Side-chain replacements in a minibinder designed against an acyl-CoA dehydrogenase family protein

The target was an acyl-CoA dehydrogenase family protein from Alistipes shahii, possibly a single domain of it. The site was an almost entirely helical surface, with nonpolar side chains bordered by charged and polar ones. The binder had 64 residues and three helices. No binder was made or assayed, and every structure and binding outcome is a computed prediction.

Target sequence: MYEGTSQLQVVAAINAVTKGTFLEQIKTYEAADYAPEMCAVKSKLTDLRVRFEEMVARVETLEKERSGYKDFHARRLVETAGHIIITYLLARQAGESAEYIDSARIYCKLAESKVAEAYNYLMHSDVEDVDLFKKVGQEETIG

Starting binder sequence: DEDDFDVFLDRMAVSADEAIEELARSSGSEETRKYAEALYKHAKRAIDDFKNSDIFKELRKRLQ

Each variant was built on, and compared with, the best design so far, called the parent. Replacements always refer to the binder.

Binding-wise, the V7F+F8H+A46E+R62L variant was predicted to be severely impaired. It could not be placed reliably on the target. In the parent, F8 lay among target V17, F22, V78, A81 and G82, and A46 against target L89. Polar side chains probably suited neither setting, although the four replacements could not be separated.

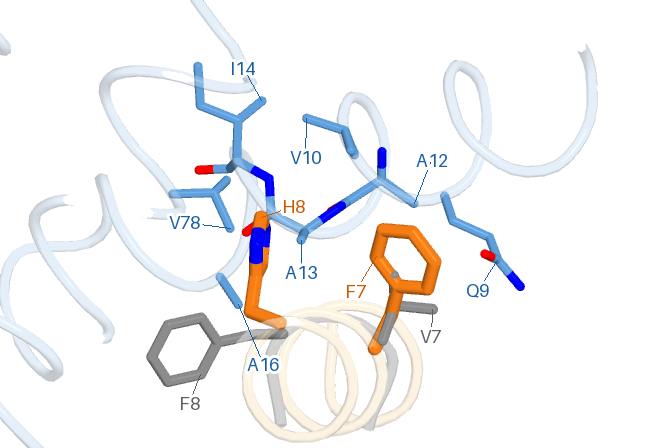
F8H and V7F, overlaid on the parent's pose near target Q9, A13 and V78, with old side chains gray, new ones orange and target residues blue. Dashes in these pictures mark polar contacts in a single prediction; the description keeps to bonds found in a majority of the models.

The S15A variant would be expected to bind more tightly than the parent. The serine had only grazed target E79 and H83, whereas the alanine rested against E79. A methyl group may have fitted better than a hydroxyl, and alanine also favors a helix. S15A was carried forward.

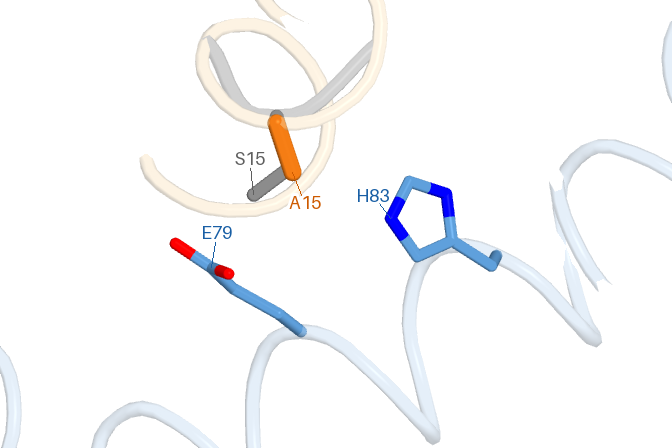
S15A beside target E79 and H83.

As a whole, the E2M+A13V+V14A+I55E variant was predicted to bind more tightly, and it became the parent. I55 had scarcely reached the target, but E55 formed a hydrogen bond with target Y29 and a salt bridge with target R92. Binder R11 also gained a salt bridge to target E79. The other three positions made no lasting contact, so I55E was the likeliest contributor, though it was not isolated.

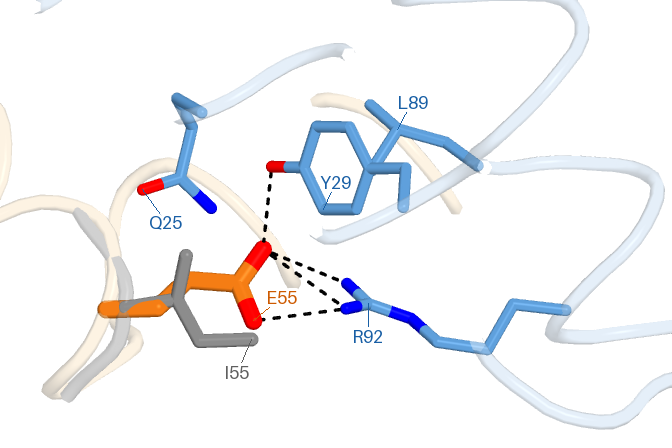
I55E with target Q25, Y29, L89 and R92.

Following A15V+Y35D+L59F, predicted binding was reduced. V15 additionally reached target H83 and F59 reached target F22, but D35 lost the tyrosine's contact with target I106, and binder A16 left target Y107. The larger side chains evidently did not offset whatever was lost, and the parent was retained.

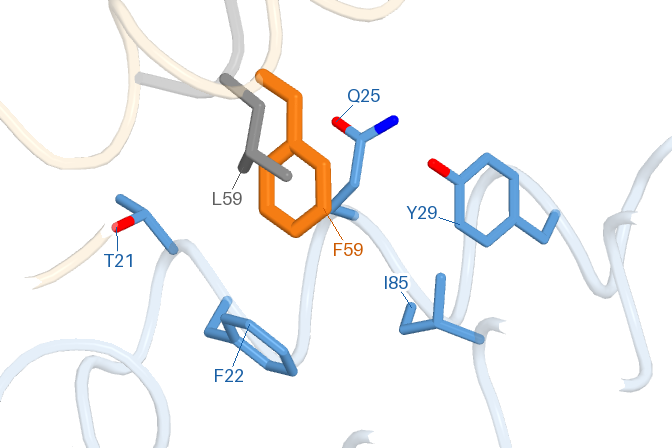
L59F near target T21, F22 and Q25.

For D4F+V7Y+F8M+D17I, the computed effect was strongly unfavorable. F4 spread across target A12, A13 and A16, and Y7 shifted toward target S6 and V10. M8 kept target F22 and V78 but lost V17, A81 and G82, suggesting that a flexible chain filled this pocket less well than a ring. Binder L63 also lost its backbone hydrogen bond to target K19.

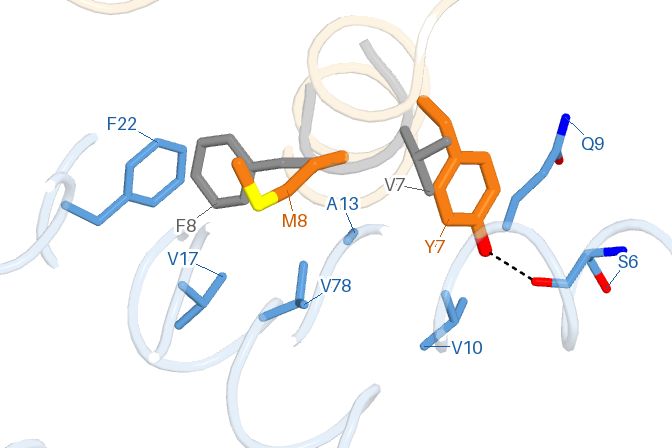
F8M and V7Y with target S6, Q9, V10, A13, F22 and V78.

In binding terms, the D17P variant was modelled as impaired. Neither residue made a lasting contact with the target, and the contacts did not explain the result. Proline lacks a backbone amide hydrogen and may have disturbed the first helix, which carried much of the interface.

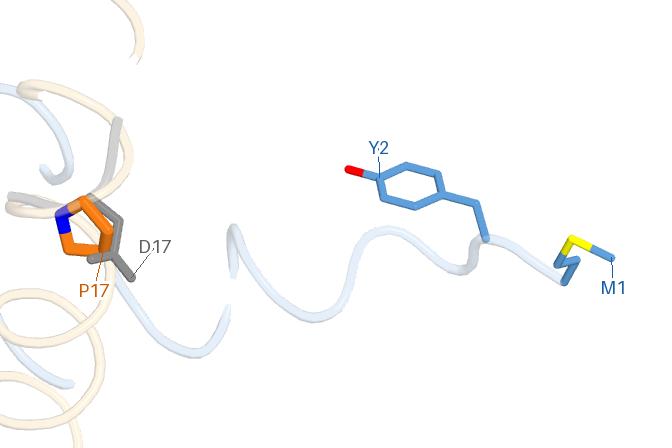
D17P with target M1 and Y2.

The E18Q+K44P+L59E+L63P variant would be expected to bind far more weakly. No dependable bound arrangement emerged. E18Q removed a negative charge near target E79, but the variant also put prolines into two helices and replaced both L59, which had lain against target Q25, and L63, which had met target A16, K19 and F22. Helix disruption and lost nonpolar contact were both plausible causes.

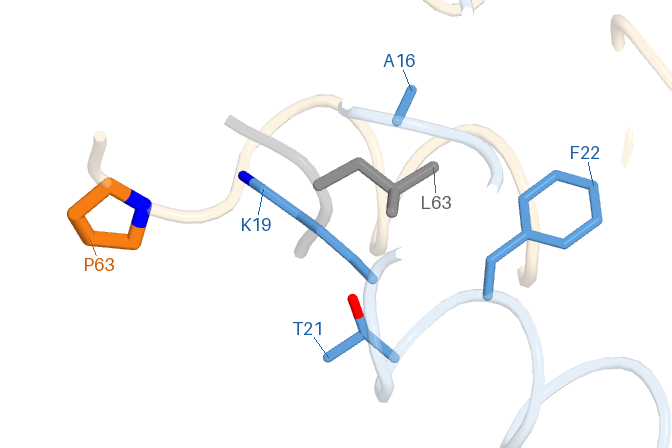
L63P, overlaid on the parent's pose beside target A16, K19, T21 and F22.

Taken together, F8Y+A14R+A46D+L63I was predicted to weaken binding greatly. Here too, the binder's position on the target was unresolved. Tyrosine would bring a hydroxyl into the nonpolar pocket around F8, and aspartate a charge next to target L89. Either could be costly, since burying a polar group without a partner forfeits its hydration.

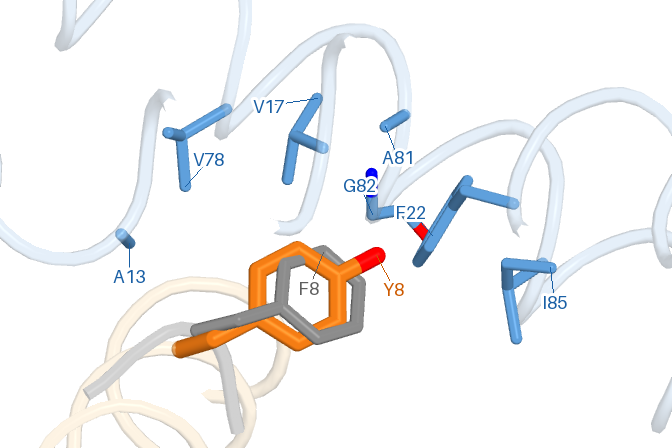
F8Y, overlaid on the parent's pose among target V17, F22, V78, A81 and G82.

After Y35F+Y40E+D49N+L59N, modelled binding fell sharply. F35 kept target I106 and added D102, while positions 40 and 49 remained at most marginal to the interface. N59 exchanged the leucine's nonpolar contact with target Q25 for a hydrogen bond. Binder R62 lost its own hydrogen bond to that residue, and L63 its bond to target K19, so the third helix may have been less well seated.

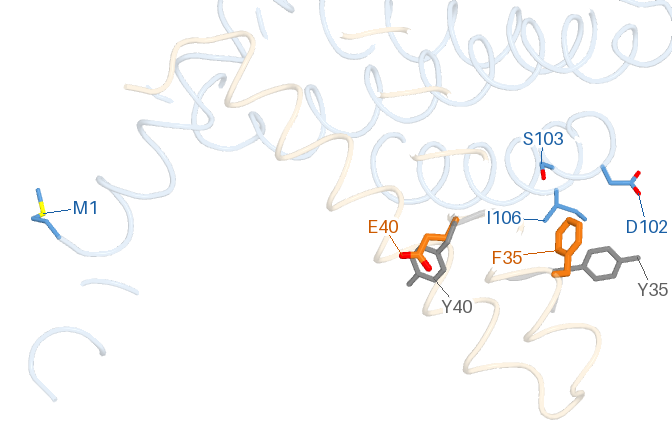
Y35F and Y40E with target M1, D102, S103 and I106.

The predicted effect of L23F+A43V+A46V was favorable. F23 kept target L110 and added I106. Where A43 had only brushed target L90, V43 met I86, L90 and Y107, and V46 extended from target L89 to L90, Q93 and Y100. Each enlargement appeared to fill spare room along a largely nonpolar surface, although the individual shares were unknown. All three were carried forward.

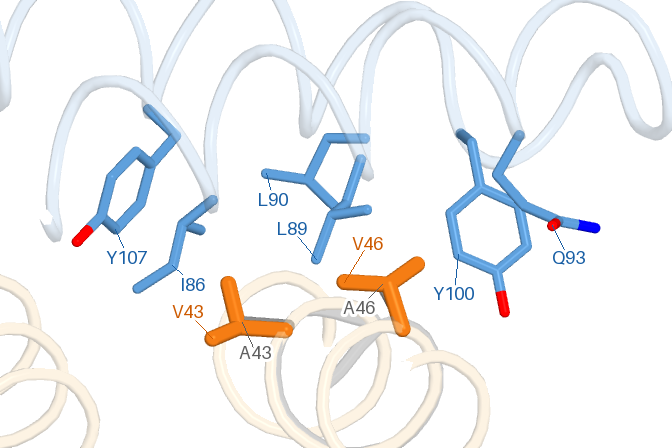
A46V and A43V against target I86, L89, L90, Q93, Y100 and Y107.

Binding by the A16Q+R62K+Q64L variant was computed to be greatly impaired. Q16 reached target I86 as well as Y107, placing a polar amide beside a hydrophobic side chain. K62 still touched target T21 but lacked the arginine's salt bridge to target E24, and L64 made no lasting contact. Either of the first two changes could have accounted for the loss.

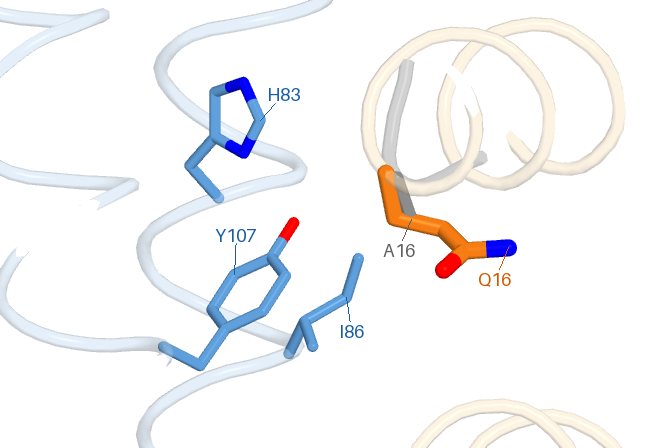
A16Q beside target H83, I86 and Y107.

Compared with the parent, the L59G variant would be expected to bind more weakly. Glycine gave up the leucine's contact with target Q25, and binder L63 lost its packing against target K19 and F22. This single replacement suggested that L59 helped hold the third helix in place, through its bulk, its helical preference or both.

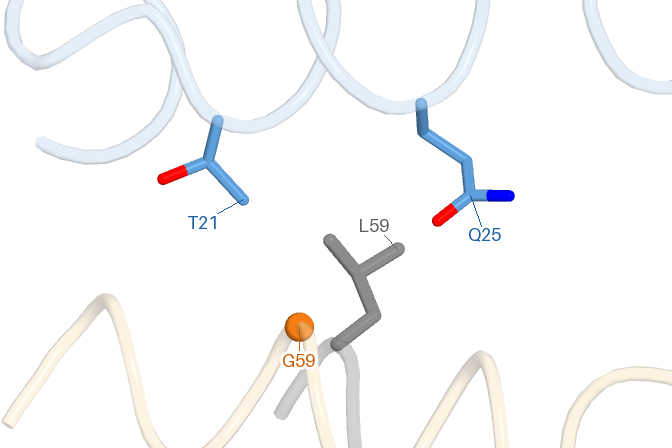
L59G near target T21 and Q25.

The D4P+M12A+A19V+F50W variant was predicted to bind more tightly, and it replaced the parent. A19 had hardly reached the target, whereas V19 nestled among target H83, Y107, L110 and K114. W50 kept target L89, added I85 and formed a hydrogen bond with Y29, which phenylalanine's side chain could not do. These gains presumably outweighed the contacts that P4 gave up at target A12, and binder A12 at target G82, I85 and I86.

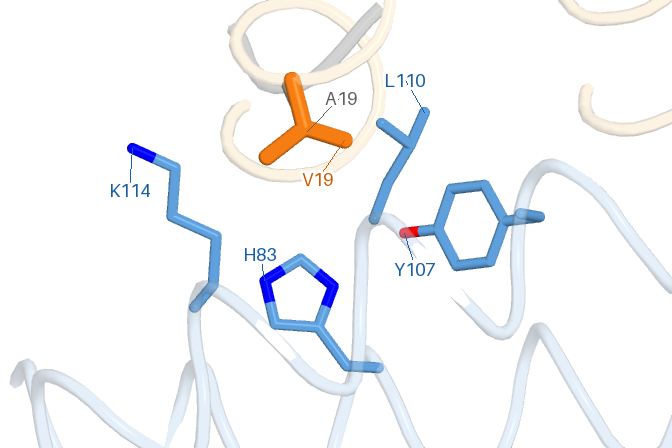
A19V among target H83, Y107, L110 and K114.

Following F5N+A15D+R45E+E55W, predicted binding was much reduced. N5 largely withdrew from target F22, and W55 turned toward target T21, F22 and Q25, abandoning Y29 and R92. D15 paired with target R75 but put a negative charge beside target E79, whose salt bridge with binder R11 disappeared. A new hydrogen bond from E45 to target Y100 apparently could not compensate.

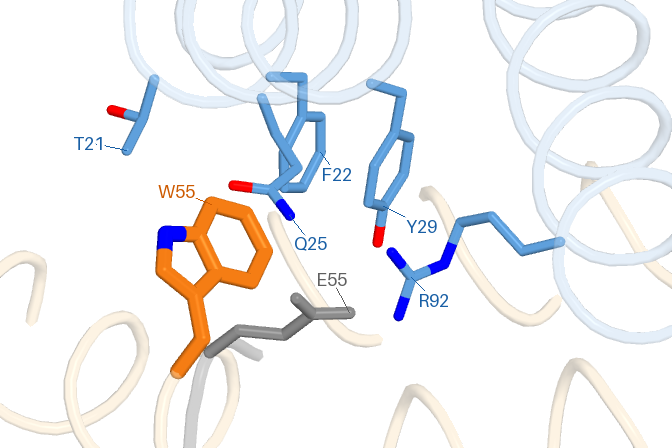
E55W with target T21, F22, Q25, Y29 and R92.

For A15I, the computed effect was unfavorable. Isoleucine touched target H83 in addition to E79, but binder V19 lost target H83 and Y107. The branched side chain may have crowded its neighbor one helical turn away, in keeping with the earlier variant that carried A15V.

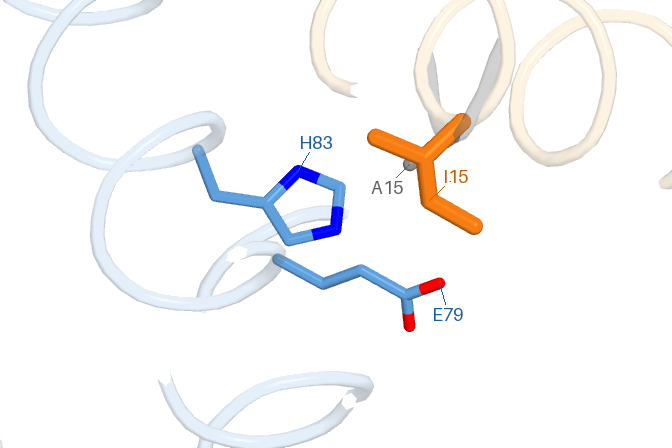
A15I beside target E79 and H83.

Binding-wise, the A12G+E22V+F23R+V46I variant was predicted to be far poorer. V22 lost the salt bridge to target K114, and R23 gave up most of the ring's contact with target I106 and L110. G12 made little contact and may have loosened the helix. I46 met the same target residues as valine, so the other replacements seemed the likelier causes.

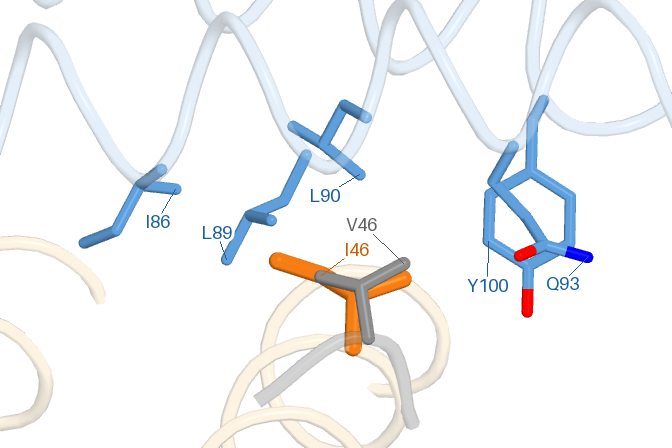
V46I against target I86, L89, L90, Q93 and Y100.

Much weaker binding would be expected of the A15I+E22R+K41D+E55N variant. R22 turned the attraction to target K114 into a pairing of like charges. N55 kept the hydrogen bond to target Y29 but lost the salt bridge to R92, and binder R11 lost its bridge to target E79. D41 stayed off the interface. These losses probably compounded the cost already seen for A15I.

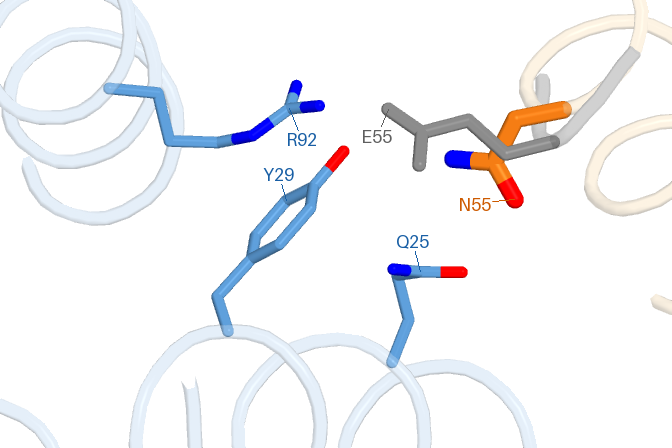
E55N with target Q25, Y29 and R92.

Taken alone, the I20M variant was predicted to bind about as tightly as the parent. Both side chains only skimmed target Y107, so exchanging one nonpolar residue for another seemed to matter little. The parent was kept.

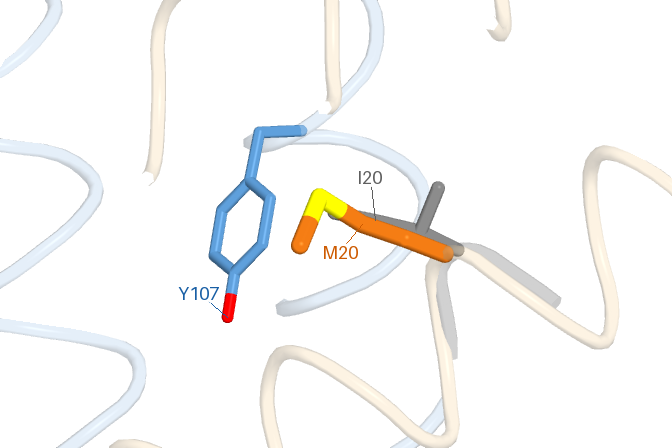
I20M near target Y107.

The best design overall combined S15A, E2M+A13V+V14A+I55E, L23F+A43V+A46V and D4P+M12A+A19V+F50W. It was predicted to bind far better than the starting design, with a confidently modelled interface.

Final binder sequence: DMDPFDVFLDRAVAAADEVIEEFARSSGSEETRKYAEALYKHVKRVIDDWKNSDEFKELRKRLQ

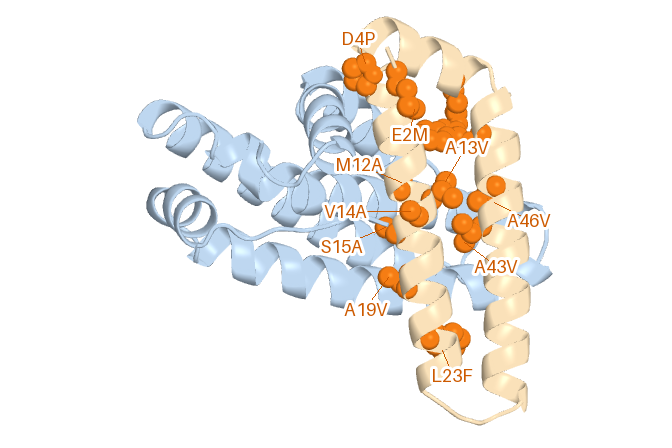
The final complex, with the target pale blue, the binder pale orange and side chains that differ from the start as orange spheres.

For this target, the predictions favored a nonpolar core, although most evidence came from grouped replacements. That core comprised binder F8 in the pocket by target V17 and F22, valines at binder positions 19, 43 and 46 along the surface from target H83 to L110, and aromatic F23 and W50 at its margins. Alanine was preferred at binder position 15 and leucine at 59, and L63 held the binder's end against target K19. Binder L39 and H42 also contacted the target around S103 but were never varied.

At the rim, the predictions favored complementary charges: binder R11 opposite target E79, binder E22 opposite target K114, and binder E55 opposite target R92 and Y29. They argued against bulk at binder position 15, glycine at 59 and proline within the first helix at 17. Less directly, they disfavored polar or charged side chains at binder positions 8, 16, 23 and 46, and loss of the acidic groups at 22 and 55.